Researcher: The target is an IPExxxVDY family protein from a Flavobacteriales bacterium, possibly just one domain of it: MAKKKILTLDTGFDFILIGISSPLKDYRLCWAINKQCDLKLEREDDLEIWPSGQVASISFSFYTFEDLEDHATFHVIANKSREGWLVAEAREADYFLMIKGHMPRKSLTALISNLKAIPNVLTAYEIDPNKLKSAHNLLI

The starting binder is a nanobody: DVQLQESGGGLVQAGGSLRLSCAASGSLLNLIATGWWRQAPGKEREFVARIIGGVRIELADSVKGRFTISIDSAENTLALQMNRLKPEDTAVYYCFAHKRRIYWGQGTQVTVSS

In silico complex, binder last:
């Protein structure tokens, strides 16, 4: 093997990103997603981001479901905090659903339809992270 | 987890140069940020430099024009080139990798004598 390492995904990121617009609190949204989409999202420690020139971090709520059976990992991440935005270019999304691993297009289409069916989810839509200047905050 | 190991510290005279390296067990390009902090005796840890998303460089004002940060993809190492060193640069230097969590190296001592 002539090349041992691939350091970057120059053609894109290693995840699918879904924006979710909803006034629900994070725990309400994740409970509803779990029920509607048959996931098992659980809260983890917040995702912390350090803005340029600042000592204090900004924290965002963070949920994870690792589906070992289907070889996919799901994260719900708040995009808003009292102190700022995780991805300011996507202000219309109150939350992201991030998917790593195996996610066939049919399954993704069904997932987005199920998200839209949740009461008090105003919309859900796939986001191209290459169009976001702050997408590096999602390299988790 | 990302494991980090610093090297390249030592004693150097003021005005001299030193190059620190940080070997990483995981990709240094596919993470939120990677970089260096330092801590002098009796002081709080101080930001030195970072590379954000593998591309954008930020440096503390106190080191701009003197320090350069880079990633060597072939070796998967983070480097800090320190030029025109001053006694106030004396500190333990820690590399870090910020992915889901922040991972730190154990530190390497840099001592700048007058």
């Amino acid at each position: 093997m002539a090349k041992k390492k691939i350091l970057t995904l120059d053609t894109g990121f290693d995840f699918i990103l879904i924006g979710i617009s909803s006034p629900l609190k994070d725990y309400r949204l994740c409970w509803a997603i779990n029920k509607q989409c048959d996931l098992k999202l659980e809260r983890e420690d917040d995702l912390e981001i350090w803005p340029s020139g600042q000592v204090a971090s900004i924290s965002f709520s963070f949920y994870t479901f690792e589906d070992l059976e289907d070889h996919a990992t799901f994260h719900v991440i708040a995009n808003k905090s009292r102190e700022g935005w995780l991805v300011a270019e996507a202000r219309e999304a109150d939350y992201f659903l991030m998917i790593k691993g195996h996610m066939p297009r049919k399954s993704l289409t069904a997932l987005i339809s199920n998200l839209k069916a949740i009461p008090n989810v105003l919309t859900a839509y796939e986001i191209d992270p290459n169009k976001l200047k702050s997408a590096h905050n999602l390299l988790i | 987890d990302v494991q980090l190991q610093e090297s390249g510290g030592g004693l150097v005279q003021a005005g001299g140069s030193l190059r620190l390296s940080c070997a990483a067990s995981g990709s240094l390009l596919n993470l939120i940020a990677t970089g260096w902090w330092r801590q002098a005796p009796g002081k709080e840890r101080e930001f030195v430099a970072r590379i954000i998303g593998g591309v954008r460089i930020e440096l503390a004002d106190s080191v701009k024009g003197r320090f350069t940060i880079s990633i060597d993809s072939a070796e998967n190492t983070l480097a800090l080139q320190m030029n025109r060193l001053k006694p106030e640069d004396t500190a333990v230097y820690y590399c870090f990798a910020h992915k889901r969590r922040i991972y730190w190296g154990q530190g390497t001592q840099v001592t700048v004598s007058s």

Numbering each chain sequentially, without an antibody scheme, how does the binder sit?

Modeller: Its CDR3 lies along an acidic loop and strand of the target. Binder Arg100 and Arg101 form salt bridges with target Glu44 and Asp45, respectively, while binder His98 and Ile102 rest against target Trp50. In CDR2, Arg50 and Glu58 hydrogen-bond to the target's Trp50 backbone and Ser52, and Ile52 meets target His136. CDR1's Ile32 nestles between the target's Ile49 and its C-terminal end. All structures and binding changes here are computed, and none is confirmed by measurement.

Researcher: Is the binder mutant Arg50→Lys + Ile52→His + Ile102→Gln predicted to improve on the start?

Modeller: No, it is a large step backward, with no reliable pose. The mutations alter the hydrogen-bond donor to the target's Trp50 backbone and put polar groups where isoleucines met target His136 and Trp50. Lost hydrophobic contact may contribute, but the effects can't be separated.

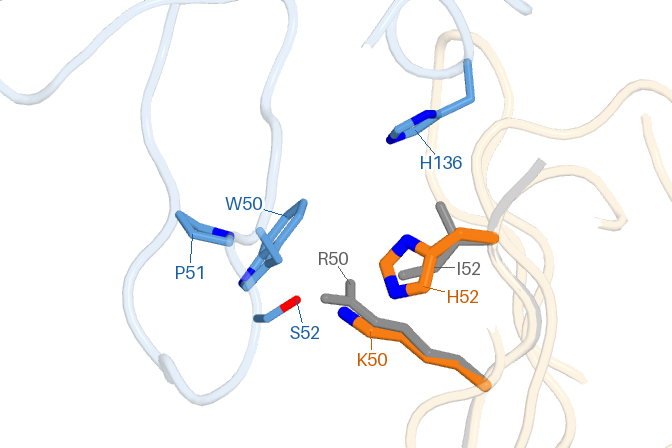
Arg50→Lys and Ile52→His overlaid on the starting pose near target Trp50, Ser52 and His136, with old side chains gray, new ones orange and target residues blue. Throughout, dashed lines are the polar contacts of just the one model drawn; the description keeps to bonds found in a majority of the models.

Researcher: Does Ser27→Asp + Arg56→Tyr + Arg100→Gln impair predicted binding?

Modeller: Yes, binding is impaired. Binder position 27 stays off the interface, and 56 still only grazes target His136. Gln100 keeps the target's Asp45 backbone and Phe62 but loses the Glu44 salt bridge and the Asp46 backbone bond. Removing positive charge beside that acidic loop is the likeliest cause.

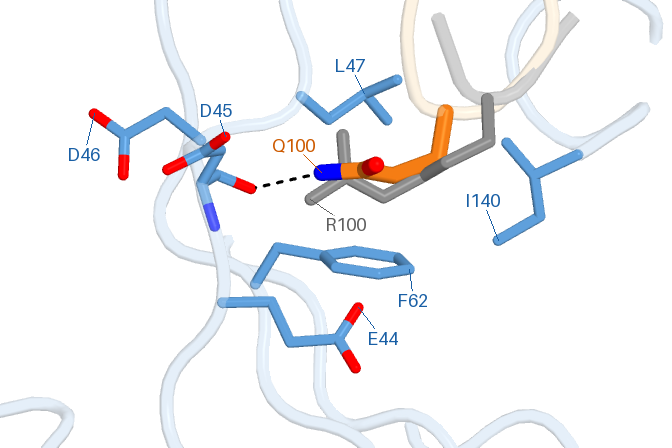
Arg100→Gln beside target Glu44, Asp45, Asp46 and Phe62.

Researcher: Does Ile52→Trp + Arg101→Phe weaken or strengthen the modelled grip?

Modeller: It strengthens it, and this pair becomes the running best. Binder Trp52 lies against target His136 as isoleucine did, perhaps benefiting from its broad ring. Phe101 gives up the salt bridge and merely brushes target Asp45. That bridge appears dispensable, though neither mutation can be credited alone.

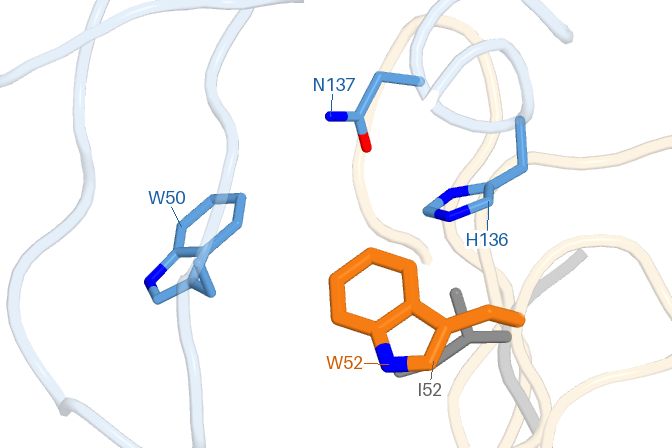
Ile52→Trp beside target Trp50, His136 and Asn137.

Researcher: If the running best carried Lys99→Gly + Arg100→His, would predicted binding get stronger?

Modeller: No, it would weaken sharply, leaving no dependable pose. Glycine removes the side chain resting on target Ile140 and may loosen CDR3. Histidine, short and mostly neutral, is probably a poor partner for target Glu44.

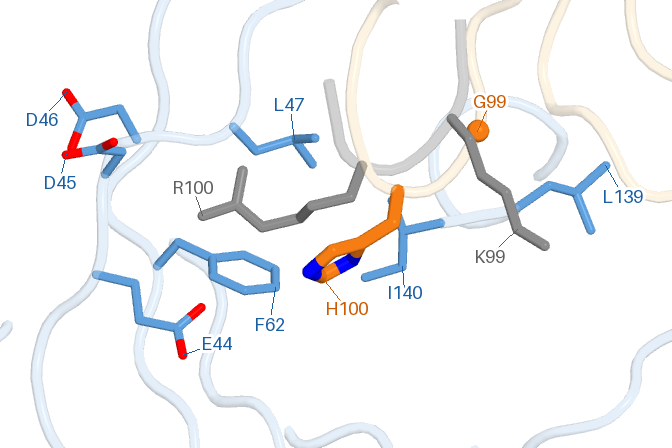
Arg100→His and Lys99→Gly overlaid on the earlier pose near target Glu44, Asp45 and Ile140.

Researcher: Is His98→Asn + Arg100→Lys + Phe101→Lys predicted to be better, worse or the same?

Modeller: About the same, so the running best stands, although the pose shifts. Binder Asn98 keeps the hydrogen bond to the target's Glu48 backbone but leaves Ile49 and Trp50. Lys100 retains target Glu44, drops the Asp46 bond, and adds contact with Leu47 and backbone pairing with Glu48. Lys101 restores a salt bridge to target Asp45, and binder Trp37 reaches target Trp50. The gains and losses seem to cancel.

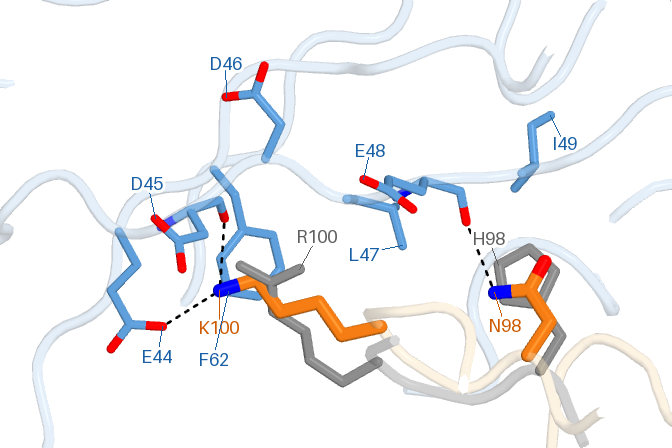
Arg100→Lys and His98→Asn along target Glu44 to Ile49 and Phe62.

Researcher: Is Leu31→Val + Arg100→Lys predicted to be a poorer binder than the running best?

Modeller: Yes, far poorer, with no convincing pose. Binder Leu31 only skimmed target Leu139, and lysine preserves the charge facing target Glu44, so the contacts don't explain this. The previous mutant tolerated Lys100, suggesting that its neighbours matter.

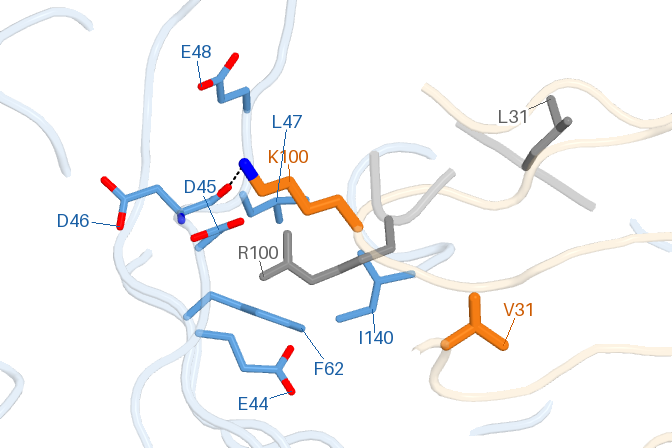
Arg100→Lys and Leu31→Val with target Glu44, Asp45, Phe62 and Ile140.

Researcher: Is Asn30→Trp + His98→Leu a predicted improvement?

Modeller: No, a major step backward, and the pose becomes uncertain. Unlike histidine or asparagine, leucine has no side-chain donor for the target's Glu48 backbone. Tryptophan may also crowd the spot where binder Asn30 brushed target Asp14 and Leu139.

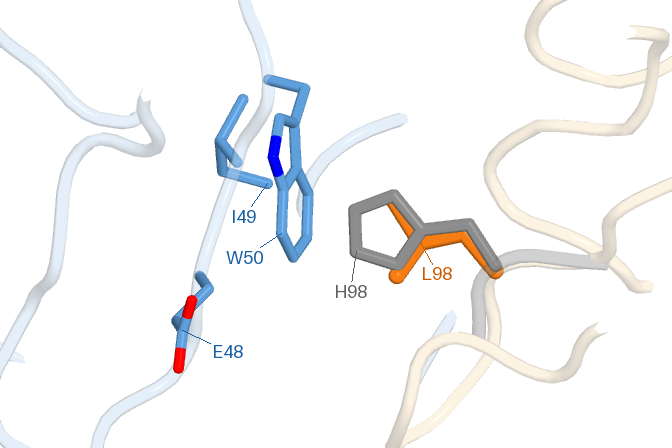
His98→Leu overlaid on the earlier pose near target Glu48, Ile49 and Trp50.

Researcher: Does Asn30→Asp + Arg56→Pro impair modelled binding?

Modeller: Yes, severely, and no clear pose emerges. Both binder residues made only glancing contacts, so any reason is tentative. Asp30 brings negative charge near target Asp14, while proline could distort CDR2 near target His136.

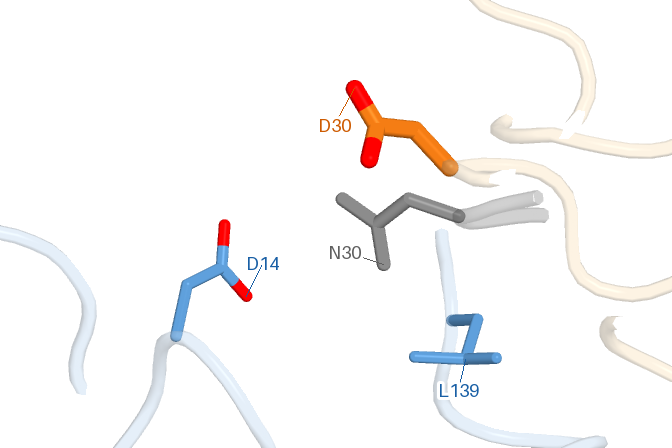
Asn30→Asp overlaid on the earlier pose near target Asp14 and Leu139.

Researcher: Does Ile32→Arg + Trp52→Ile + Lys99→Ser weaken or strengthen the predicted grip?

Modeller: It weakens it greatly, with no trustworthy pose. Binder Ile32 sat among target Ile49, His136, Asn137 and Leu139, where a long, charged arginine may not fit. The other mutations shrink the side chains meeting target His136 and Ile140.

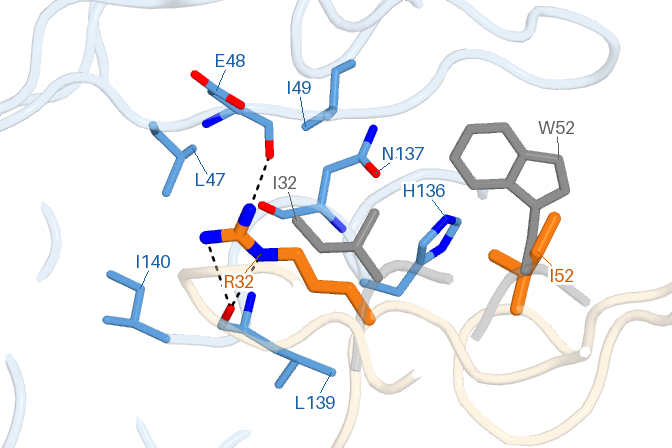
Ile32→Arg and Trp52→Ile with target Ile49, His136, Asn137 and Leu139.

Researcher: With Arg50→Ile + Gly53→Asp + Arg100→Tyr, would modelled binding get stronger?

Modeller: No, it would be much weaker, without a settled pose. Isoleucine cannot replace arginine's hydrogen bond to the target's Trp50 backbone, and tyrosine cannot form a salt bridge with target Glu44. Aspartate also adds bulk and charge where binder Gly53 skirted target His136 and Leu139.

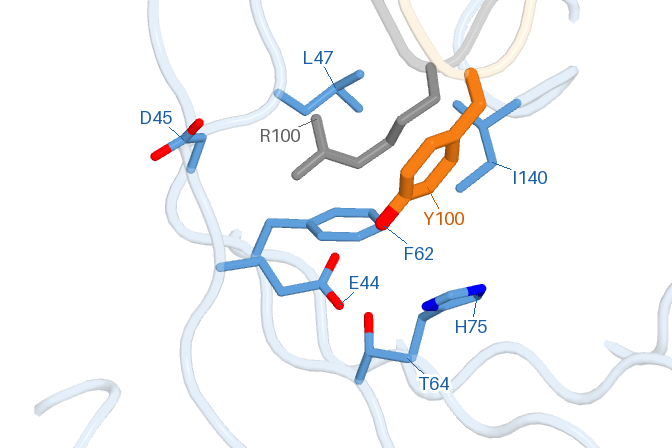
Arg100→Tyr overlaid on the earlier pose near target Glu44, Asp45, Leu47 and Phe62.

Researcher: Is Glu58→Leu + Arg100→Glu expected to bind better, worse or the same?

Modeller: Much worse, with no credible pose. Binder Glu100 would face target Glu44, Asp45 and Asp46, plausibly turning attraction into repulsion. Leu58 also puts a greasy side chain beside polar target Ser52.

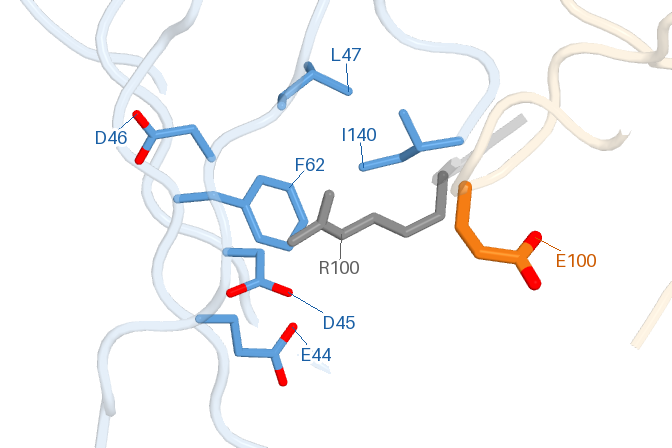
Arg100→Glu overlaid on the earlier pose near target Glu44, Asp45 and Asp46.

Researcher: Is Gly53→Phe + Arg56→Ile + Phe101→Leu a poorer binder in the predictions?

Modeller: Yes, much poorer, and it cannot be placed reliably. All three binder positions touched the target only lightly, so lost contacts explain little. Gly53 may supply a backbone shape, or clearance beside target His136 and Leu139, that phenylalanine cannot.

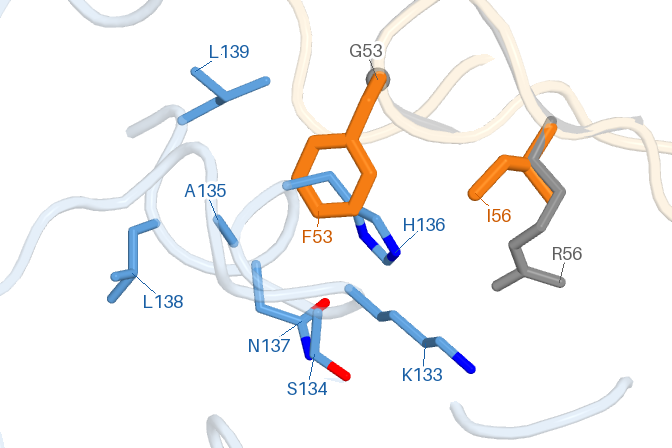
Gly53→Phe and Arg56→Ile overlaid on the earlier pose near target Lys133 to Leu139.

Researcher: Is Phe96→Met + His98→Asn + Arg100→Lys predicted to improve on the running best?

Modeller: Yes, an improvement, and all three carry forward. Binder Asn98 again trades histidine's packing for just the hydrogen bond to the target's Glu48 backbone. Lys100 holds target Glu44, Asp45 and Phe62 while adding Leu47 and backbone pairing with Glu48. Binder Trp37 gains target Trp50, and binder Phe101 settles against target Asp45 and Glu48.

The earlier mutant with Asn98 and Lys100 only broke even, so Met96, keeping Phe101, or both make the difference. Met96 has no steady target contact, so any effect of it is presumably indirect.

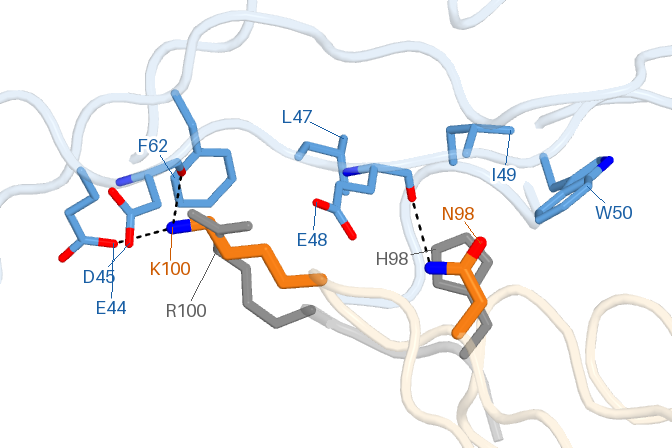
Arg100→Lys and His98→Asn along target Glu44, Asp45, Leu47, Glu48 and Trp50.

Researcher: Does Leu29→Tyr + Arg50→Tyr + Lys100→Ile impair predicted binding?

Modeller: Yes, heavily, and the pose is no longer well defined. Isoleucine removes the charge paired with target Glu44, and rigid tyrosine may miss arginine's bond to the target's Trp50 backbone. Binder Leu29 had no lasting contact to lose.

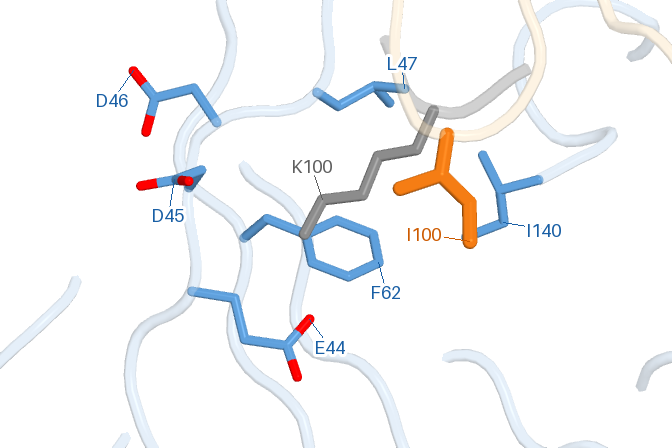
Lys100→Ile overlaid on the earlier pose near target Glu44, Leu47 and Phe62.

Researcher: Does Leu29→Ile + Leu31→Val + Ile32→Gln weaken or strengthen the computed grip?

Modeller: It strengthens it, giving a new running best. Binder Gln32 leaves target Ile49 and His136, hydrogen-bonds to the backbones of Glu48 and Asn137, and rests against Asn137, Leu139 and Ile140. A neutral amide may suit these backbone groups better than isoleucine or arginine. Binder Lys100 gains target Ile140, while Phe101 loses target Glu48.

Binder Ile29 and Val31 only graze target Leu139, so Gln32 is the likeliest contributor, though it isn't isolated. Val31 and Lys100, a poor pair earlier, are compatible in this setting.

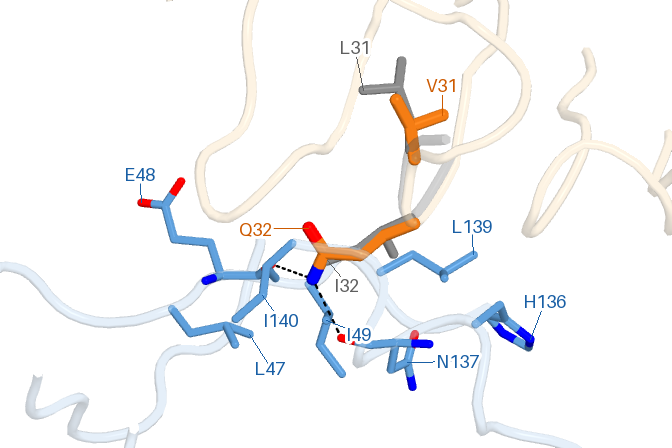
Ile32→Gln and Leu31→Val near target Glu48, Asn137, Leu139 and Ile140.

Researcher: If the binder carried Arg50→Gln + Gly53→Ile, would predicted binding get stronger?

Modeller: No, it would fall steeply, with no reliable pose. Glutamine may be too short to reach the target's Trp50 backbone, and branched isoleucine may crowd target His136 and Leu139.

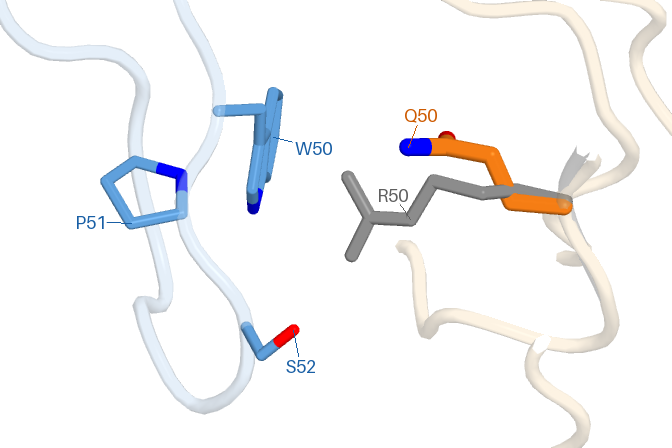
Arg50→Gln overlaid on the earlier pose near target Trp50, Pro51 and Ser52.

Researcher: Which design is best overall?

Modeller: It combines Leu29→Ile + Leu31→Val + Ile32→Gln + Ile52→Trp + Phe96→Met + His98→Asn + Arg100→Lys + Arg101→Phe. It is predicted to bind far better than the start, with a confidently modelled interface: DVQLQESGGGLVQAGGSLRLSCAASGSLINVQATGWWRQAPGKEREFVARIWGGVRIELADSVKGRFTISIDSAENTLALQMNRLKPEDTAVYYCMANKKFIYWGQGTQVTVSS

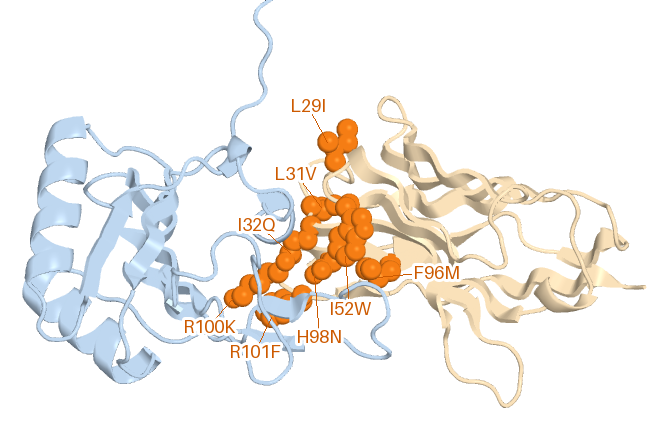
The whole final complex, with the target pale blue, the binder pale orange and side chains differing from the start as orange spheres.

Researcher: What does this target want from a binder?

Modeller: The predictions favor a long, positive side chain at binder position 100, facing target Glu44, with lysine succeeding only alongside Asn98. They favor hydrogen-bond donors for the target's backbone: binder Gln32 and Asn98 at Glu48, and binder Arg50 at Trp50. Around these, binder Trp37, Ile102 and Trp104 cover target Trp50, binder Trp52 meets target His136, binder Lys99 holds target Ile140, and binder Glu58 bonds to target Ser52. Binder position 101 needs no positive charge.

They disfavor neutral or acidic residues at binder position 100, leucine at 98, arginine at 32, and replacing Asn30, Arg50, Gly53 or Lys99. Those mutations always came with others, so each warning is an inference.